# Stepwise changes to a nanobody against a Maribellus DUF488 family protein

The target is a DUF488 family protein from Maribellus, or possibly one domain of it.

Target sequence: MIAIRRAYEQKSPDEVFSVFFDRLWPRGLKKQEAQWDLWMKEVAPSVELRKWFNHEIPRWEEFKLLYTRELKQKPQTLQELKKLELQHNQLTLVYAAKDRNHNHALVIKALLDCL

Starting nanobody, numbered sequentially along the chain: EVQLVESGGGLVQPGGSLRLSCAASGRTVSTSDVGWYRQAPGKGRELVAGIVNIGDEIGYADSVKGRFTISRDNAKNTLYLQMNSLRPEDTAVYYCAFYDDDASPVNIEDLHYWGQGTLVTVSS

Here is the predicted structure of the unmutated complex.
Amino acid sequence: MIAIRRAYEQKSPDEVFSVFFDRLWPRGLKKQEAQWDLWMKEVAPSVELRKWFNHEIPRWEEFKLLYTRELKQKPQTLQELKKLELQHNQLTLVYAAKDRNHNHALVIKALLDCL
Amino acid sequence: EVQLVESGGGLVQPGGSLRLSCAASGRTVSTSDVGWYRQAPGKGRELVAGIVNIGDEIGYADSVKGRFTISRDNAKNTLYLQMNSLRPEDTAVYYCAFYDDDASPVNIEDLHYWGQGTLVTVSS
């Protein structure tokens, strides 16, 4: 099972293992406030793709395709995430973005759900 | 050399249908990430539909969902766009695109090989 939450949200009691996967540390969050088990920067969208998308909703459908292409070029990383889900029966993807409906965690979840 | 040749454009009344074709040479449609884009007069290029070769990942622009269908014929090495229920705002030049797997993108625009385009005009 794969769940999603923001880095600024309180950890759910049901959360077993969590991965933070933004390239940069969440602004304004202290290290003792971080509630995730692993930080995997290599999963984050490329700098170029992130800048191009710039949270512009009309670009969202193309962003999903382009980011999915970046992820498929990292099969070992995807396999690692799938292993963590199977080991713990649960994996929580943690992201910093404000927009809950147009963020990169949704793309990763969709891809892992079809593997 | 990669060549992409679009065809099937034309003048059609609102509510009509067209099927666009993109014949590819120098690259295999079935093993490539591919898409259709369009550019209306005075506007930038926008995604219409795309296929990424992992987990049957297909994306459609919100404006065309339920009306357009992207598909491939691997035997003919051809990409298609079936356009139904056409509207005047679908008027644009339509481009076939292949994504370059070896690109090191400084610019997202440099990720594609493009055809010359085919004009679709929806008018009564």
């Amino acid at each position: 099972m794969i769940a999603i939450r923001r880095a600024y949200e309180q950890k759910s009691p049901d959360e077993v293992f969590s991965v933070f996967f933004d390239r940069l540390w969440p602004r304004g969050l202290k290290k003792q406030e971080a509630q995730w088990d692993l930080w995997m920067k290599e999963v984050a969208p490329s700098v170029e793709l992130r800048k191009w998308f710039n949270h512009e909703i009309p670009r969202w459908e193309e962003f999903k395709l382009l980011y999915t292409r970046e992820l498929k070029q990292k099969p070992q990383t995807l396999q690692e995430l799938k292993k963590l889900e199977l080991q713990h029966n649960q994996l929580t993807l943690v992201y910093a973005a404000k927009d809950r409906n147009h963020n990169h965690a949704l793309v990763i979840k969709a891809l892992l759900d079809c593997l | 050399e990669v060549q992409l040749v679009e065809s099937g454009g034309g003048l059609v009344q609102p509510g009509g249908s067209l099927r666009l074709s993109c014949a590819a040479s120098g690259r295999t449609v079935s093993t490539s990430d591919v898409g259709w884009y369009r550019q209306a007069p005075g506007k930038g290029r926008e995604l219409v539909a795309g296929i990424v070769n992992i987990g049957d990942e297909i994306g459609y622009a919100d404006s065309v969902k339920g009306r357009f269908t992207i598909s491939r014929d691997n035997a003919k090495n051809t990409l298609y766009l079936q356009m139904n229920s056409l509207r005047p705002e679908d008027t644009a030049v339509y481009y076939c695109a292949f994504y370059d797997d070896d690109a090191s993108p400084v610019n997202i625009e440099d990720l594609h090989y493009w055809g010359q385009g085919t004009l679709v005009t929806v008018s009564s």

Every structure, gain, loss and unchanged result described here is computed, not measured.

## 1. E57Q

E57Q in CDR2 gives a better predicted binder and becomes the baseline. Both glutamate and glutamine pack against the target's Thr68, so the contacts do not explain the gain. The site may prefer a neutral side chain of the same length.

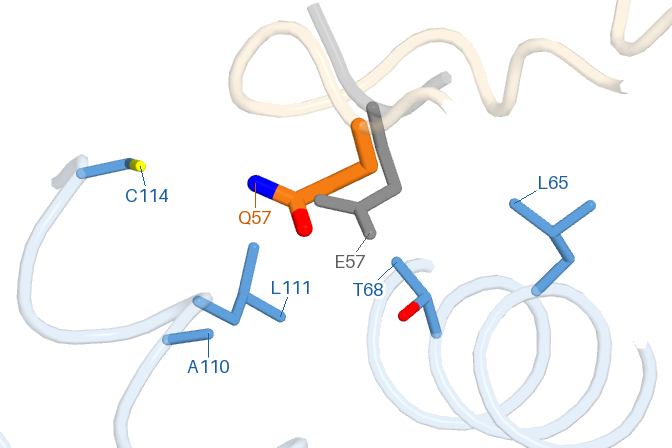
E57Q near target Thr68 and Leu111, with the old side chain in gray, the new one in orange and target residues in blue. The close-ups each come from a single predicted structure, whose polar contacts are dashed; the discussion ignores those that don't recur across predictions.

## 2. V52T and Y99Q

Together, V52T and Y99Q are strongly disfavored by the calculation. In the baseline, Val52 in CDR2 rests on target Leu65, Thr68 and Arg69, and Tyr99 in CDR3 on target Leu66 and Arg69. The variant cannot be placed reliably. Both changes reduce nonpolar surface, so either could weaken this packing.

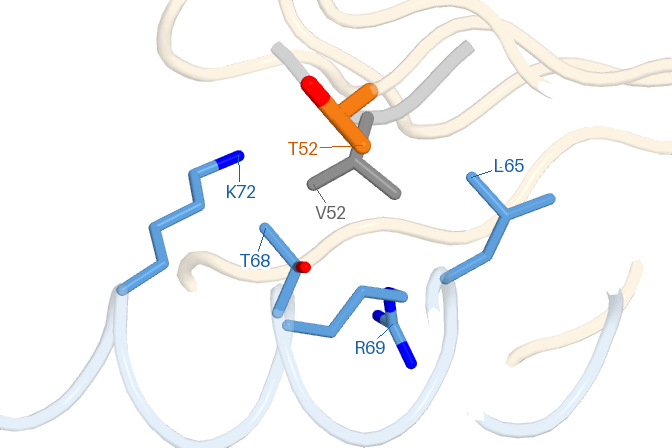
V52T, overlaid on the earlier pose, with target Leu65, Thr68 and Arg69.

## 3. V52P and G59T

The CDR2 pair V52P and G59T brings a large predicted loss, with no dependable binding geometry. Proline may distort the backbone that holds Val52 against the target helix. Threonine adds a branched side chain where Gly59 only grazes target Glu61 and Leu65. Their effects cannot be separated.

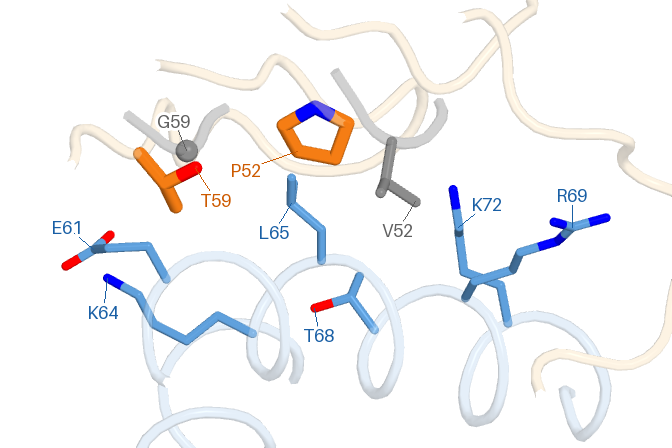
V52P and G59T with target Glu61, Leu65, Thr68 and Arg69.

## 4. I54K, G59W, P105R and V106K

Combining I54K, G59W, P105R and V106K makes a far poorer predicted binder, whose orientation is uncertain. In the baseline, Ile54 packs on target Lys72 and Leu111, while CDR3 residues Pro105 and Val106 meet target Glu70 and Glu48. Positive charges might suit those glutamates, but any benefit could be outweighed by a lysine beside target Lys72 or a bulky tryptophan at 59.

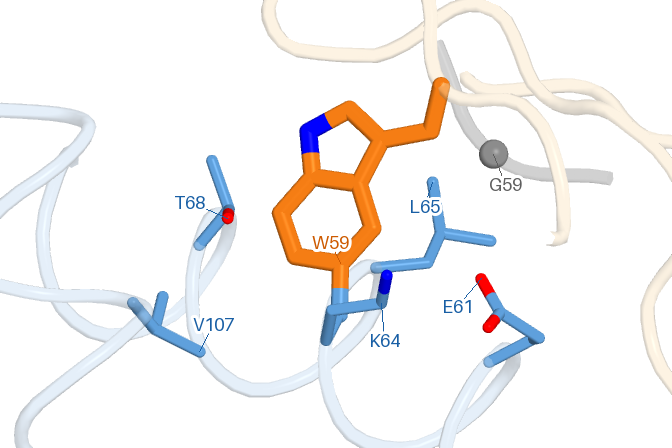
G59W with target Glu61, Lys64 and Leu65.

## 5. G50S

G50S in CDR2 is predicted to be very harmful. Gly50 only brushes target Leu65, whereas serine packs against it, and contacts elsewhere rearrange. Binder Val52 loses target Arg69, Gln57 trades target Thr68 for Cys114, and framework Lys65 stops packing on target Glu61. New contacts from Tyr99 and Ile108 to target Leu65 and Leu66, respectively, do not compensate. Glycine probably leaves room that the target's leucine needs.

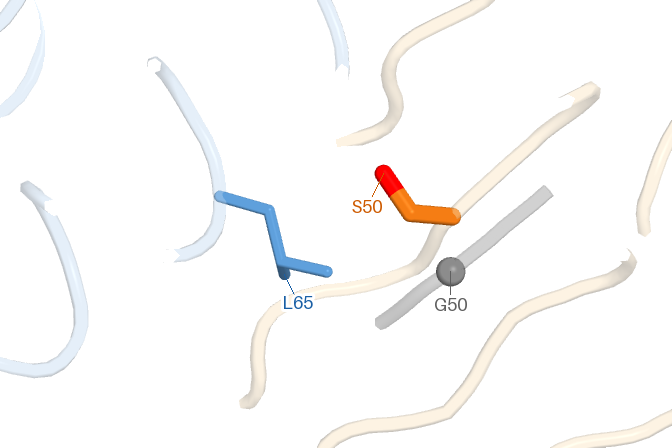
G50S beside target Leu65.

## 6. D33E, G50I, I58M and P105Q

The calculation strongly disfavors D33E, G50I, I58M and P105Q as a set and finds no reliable complex. Asp33 in CDR1 forms salt bridges with target Arg69 and Lys72, which a longer glutamate might misalign. The other three replace contacts with target Leu65 and Glu70. Given step 5, isoleucine at 50 is a plausible cause, though it is not isolated.

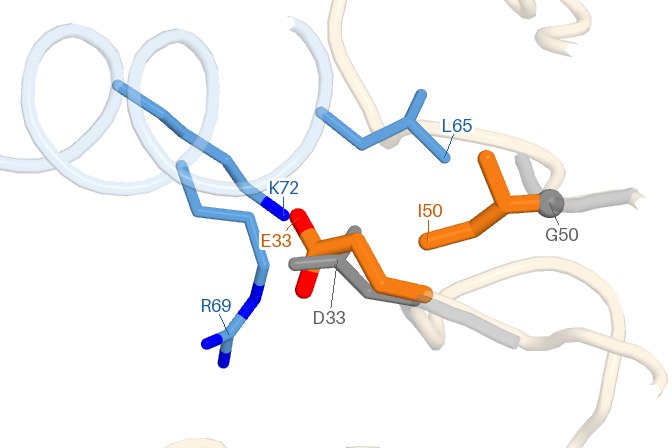
D33E and G50I, overlaid on the earlier pose, with target Leu65, Arg69 and Lys72.

## 7. D33E, N53G, P105R and V106Q

A large predicted loss follows D33E, N53G, P105R and V106Q. Asn53 in CDR2 lies at the edge of contact with target Lys72, and glycine could loosen its loop. The other changes alter the Asp33 salt bridges and the CDR3 packing on target Glu70 and Glu48. With the variant's placement unresolved, no single cause emerges.

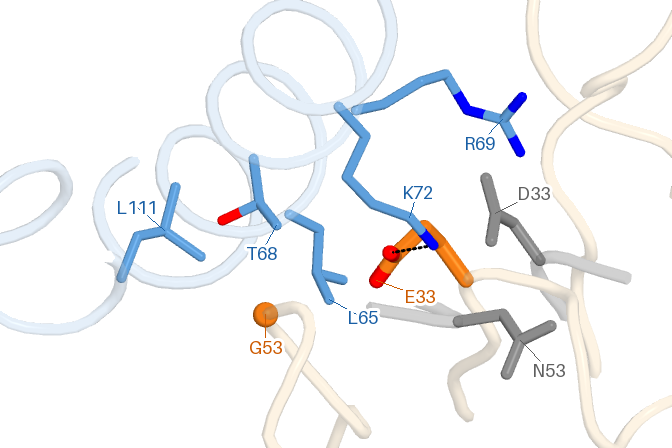
D33E and N53G with target Leu65, Arg69 and Lys72.

## 8. G50R, G59S, Y99N and I108W

With G50R, G59S, Y99N and I108W, the nanobody is a much poorer predicted binder and has no settled orientation. Both glycines beside target Leu65 acquire side chains, and the ring lying on target Leu66 and Arg69 is removed. Ile108 in CDR3, which packs on target Trp52, grows considerably. Crowding and lost packing may both contribute.

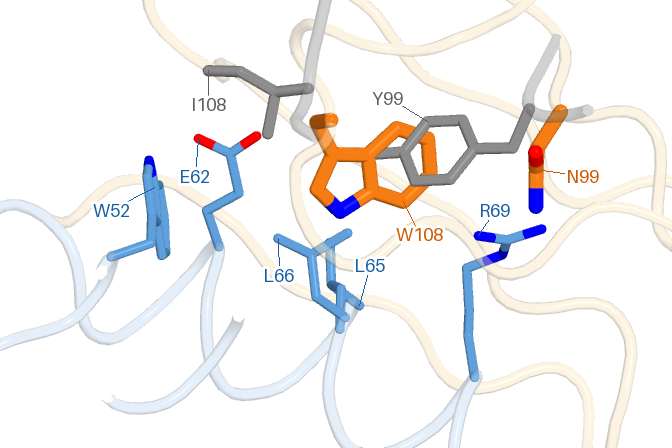
I108W and Y99N, overlaid on the earlier pose, with target Trp52, Leu66 and Arg69.

## 9. G55A and D100N

G55A and D100N are favored by the calculation, and both enter the baseline. In CDR2, Ala55 packs on target Cys114, which glycine scarcely reaches, and Gln57 gains a contact with target Leu111. In CDR3, Asn100 keeps the hydrogen bond to target Arg69, as expected for a bond made through the backbone. The added packing may explain the gain, but neither change is tested alone.

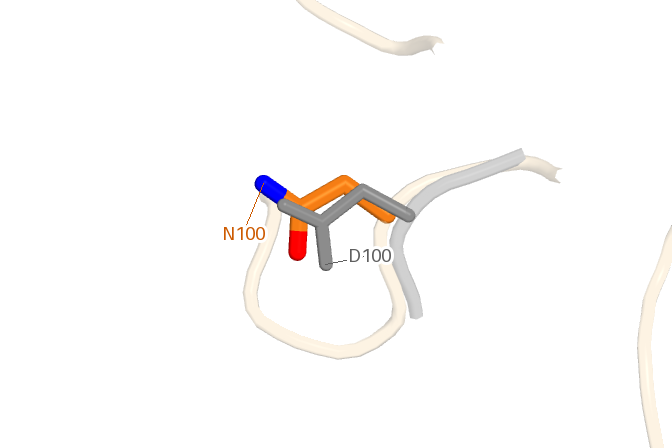
D100N, with no target residue near enough to be drawn.

## 10. D102N, A103V, P105N and H112A

The CDR3 changes D102N, A103V, P105N and H112A yield a predicted gain and are all carried forward. Ala103 only skims target Gln73, whereas valine packs on target Arg69, Glu70 and Gln73. Position 105 gives up its by now faint contacts, and 102 and 112 make no lasting contact before or after.

Binder Val106 also gains target Leu49 and Trp52, while Tyr99 loses target Leu66 and Ile108 loses target Leu49. Better seating of the two valines is a plausible explanation, but the gain belongs to the set.

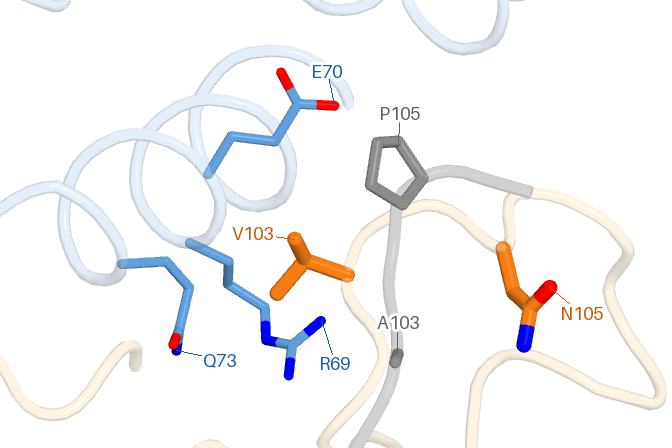
A103V and P105N with target Arg69, Glu70 and Gln73, the old binder overlaid on the new pose.

## 11. D33E and V106L

D33E with V106L is predicted to be highly harmful, leaving no trustworthy arrangement of the two proteins. Each change keeps its chemical class but adds a carbon. The Asp33 salt bridges, the fit of Val106 against target Glu48, Leu49 and Trp52, or both may depend on side-chain length.

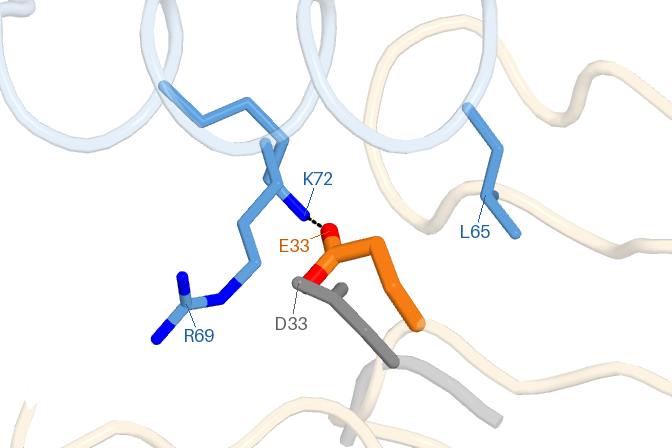
D33E with target Leu65, Arg69 and Lys72.

## 12. I54Q

On its own, I54Q produces a large predicted loss. Ile54 packs on target Lys72, Leu111 and Leu115, while glutamine retains only a glancing contact with Lys72. Binder Val52 picks up that lysine without making up the difference. The two target leucines appear to need a hydrophobic partner.

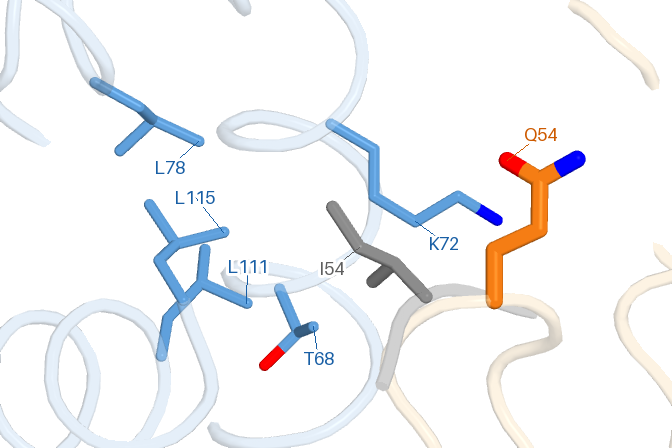
I54Q with target Lys72, Leu111 and Leu115.

## 13. D33P, I58S, D101Y and V106D

The set D33P, I58S, D101Y and V106D is heavily disfavored by the calculation and cannot be positioned with confidence. Proline cannot make the Asp33 salt bridges, and aspartate at 106 would put a negative charge by target Glu48 and Leu49. Ile58 and Asp101 have only marginal contacts in the baseline, with target Leu65 and Arg69 respectively. Several causes are possible.

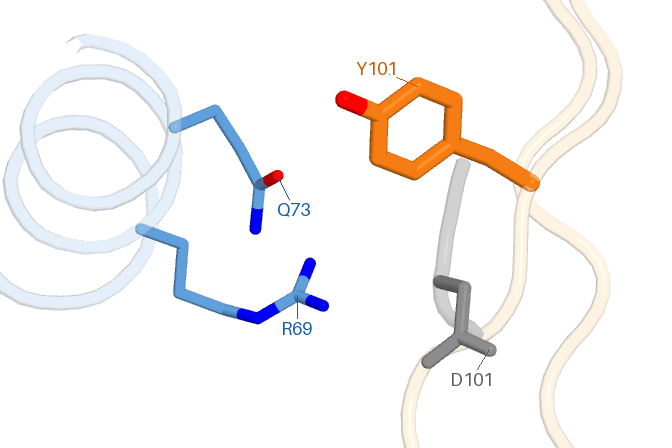
D101Y, overlaid on the earlier pose, with target Arg69 and Gln73.

## 14. D33N, I54V, V103P and V106L

D33N, I54V, V103P and V106L together give a far poorer predicted binder, with no clear binding mode. Asparagine removes the charge facing target Arg69 and Lys72, and valine shortens the side chain reaching target Leu111 and Leu115. Both packing valines of CDR3 are reshaped as well, so the loss cannot be assigned.

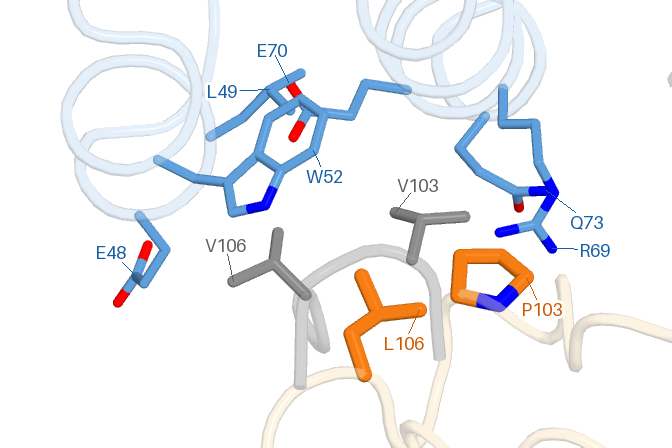
V106L and V103P, overlaid on the earlier pose, with target Leu49, Trp52, Glu70 and Gln73.

## 15. L111F

L111F in the binder's CDR3 is predicted to be harmful. Leucine lightly touches target Glu62 and Leu66, and phenylalanine keeps only the light contact with Glu62. Framework Lys65 also loses its packing on target Glu61 and approaches the like-charged target Lys64. The ring may nudge the binder without adding useful packing.

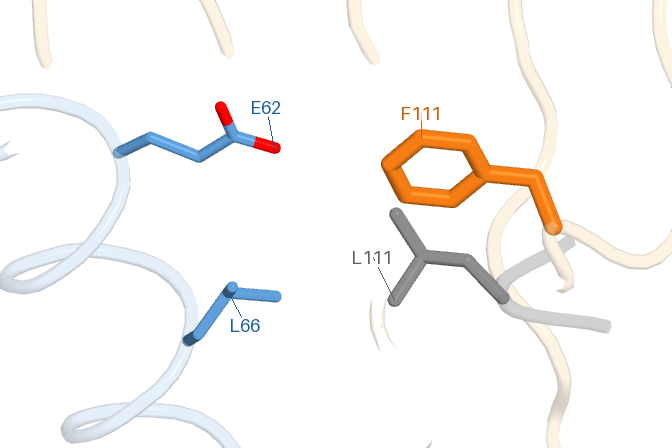
Binder change L111F with target Glu62 and Leu66.

## 16. D33S, A55D, Y99W and N100T

The predicted loss from D33S, A55D, Y99W and N100T is large, and the variant's position is undetermined. Three of the replaced residues engage target Arg69: Asp33 by a salt bridge, Tyr99 by packing and Asn100 through its backbone. The fourth change puts a charge where Ala55 meets target Cys114. Disruption around the arginine is a likely but unproven cause.

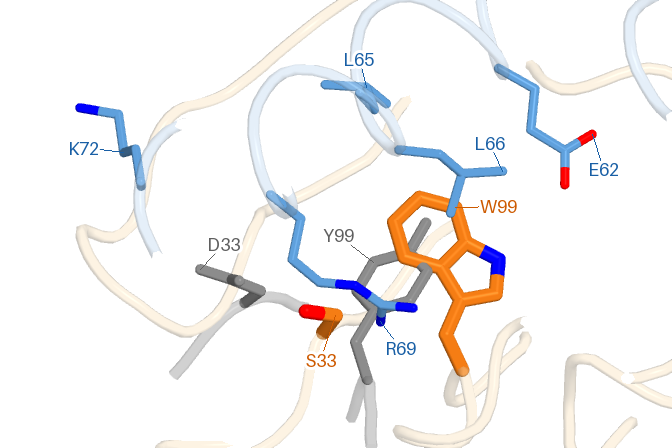
Y99W and D33S with target Leu66, Arg69 and Lys72.

## 17. D101N

D101N alone is strongly disfavored by the calculation. Asp101 forms a salt bridge with target Arg69 in the starting design but is barely in contact with it in the baseline. Asparagine makes no stable contact, and the binder shifts. So faint a contact hardly explains the loss; the charge may attract the arginine from a distance or help shape CDR3.

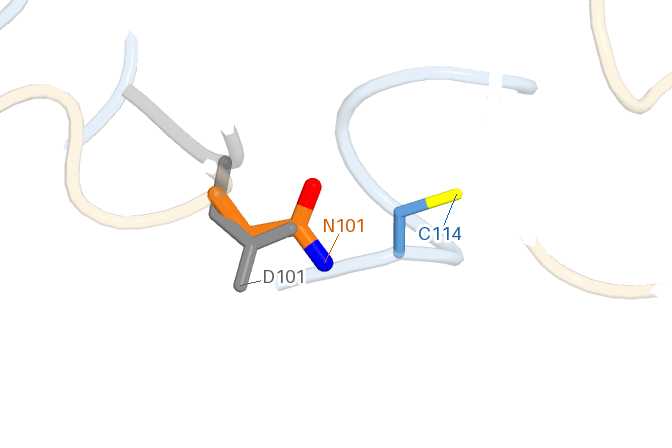
D101N with target Cys114, the old binder overlaid on the new pose.

## 18. Q57F, V103T, L111W and A112D

Q57F, V103T, L111W and A112D make a much poorer predicted binder. Phe57 keeps target Thr68 and adds target Ala110, but Thr103 loses the packing on target Arg69, Glu70 and Gln73. Binder Trp111 and Asp112 make no lasting contact, and Val106 loses target Leu49 and Trp52. The loosening of CDR3 probably outweighs the added contact.

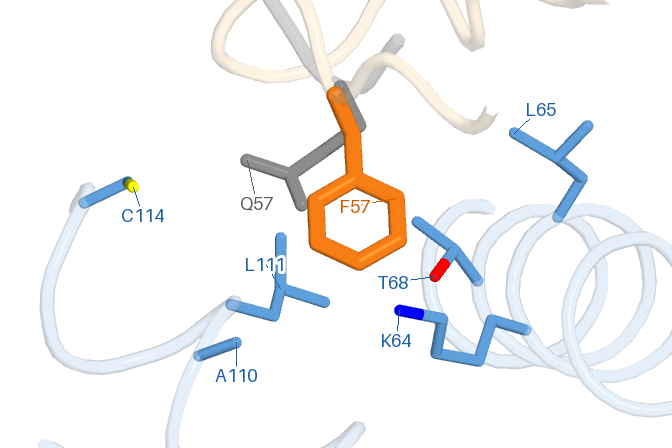
Q57F with target Thr68 and Ala110.

## Final design and target preferences

The best design is the baseline from step 10, carrying G55A, E57Q, D100N, D102N, A103V, P105N and H112A. It is a far better predicted binder than the start, with a confidently modelled interface.

Final sequence: EVQLVESGGGLVQPGGSLRLSCAASGRTVSTSDVGWYRQAPGKGRELVAGIVNIADQIGYADSVKGRFTISRDNAKNTLYLQMNSLRPEDTAVYYCAFYNDNVSNVNIEDLAYWGQGTLVTVSS

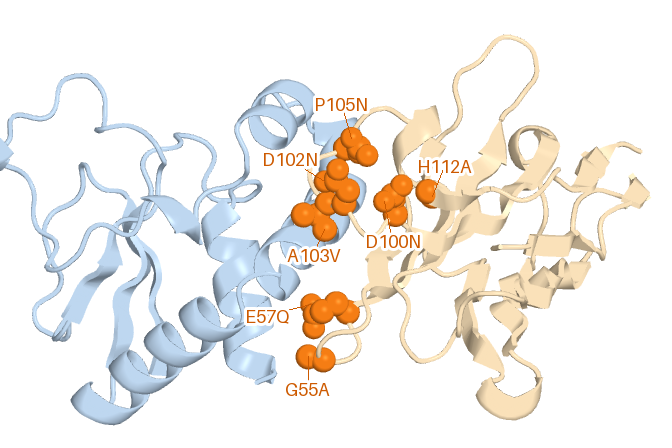
The final complex, with the target in pale blue, the binder in pale orange and side chains that differ from the start as orange spheres.

The predictions favor a binder that surrounds target Arg69 with Asp33, Val52, Tyr99, Val103 and the backbone of residue 100, with Asp33 also pairing with target Lys72. They favor hydrophobic Ile54 against target Leu111 and Leu115, and neutral Gln57 against target Thr68. Compact nonpolar side chains appear to suit binder positions 55, by target Cys114, and 106, by target Leu49 and Trp52. Framework Tyr37, Leu47 and Lys65 contact the patch formed by target Glu61, Glu62 and Leu65, but are never varied.

Single changes argue against adding even a small side chain at binder position 50, making 54 polar, neutralizing Asp101 or placing an aromatic ring at 111. Every replacement of Asp33, Val52, Gly59, Tyr99 or Val106 also accompanies a large predicted loss, though always alongside other changes, so the case for keeping each is less direct.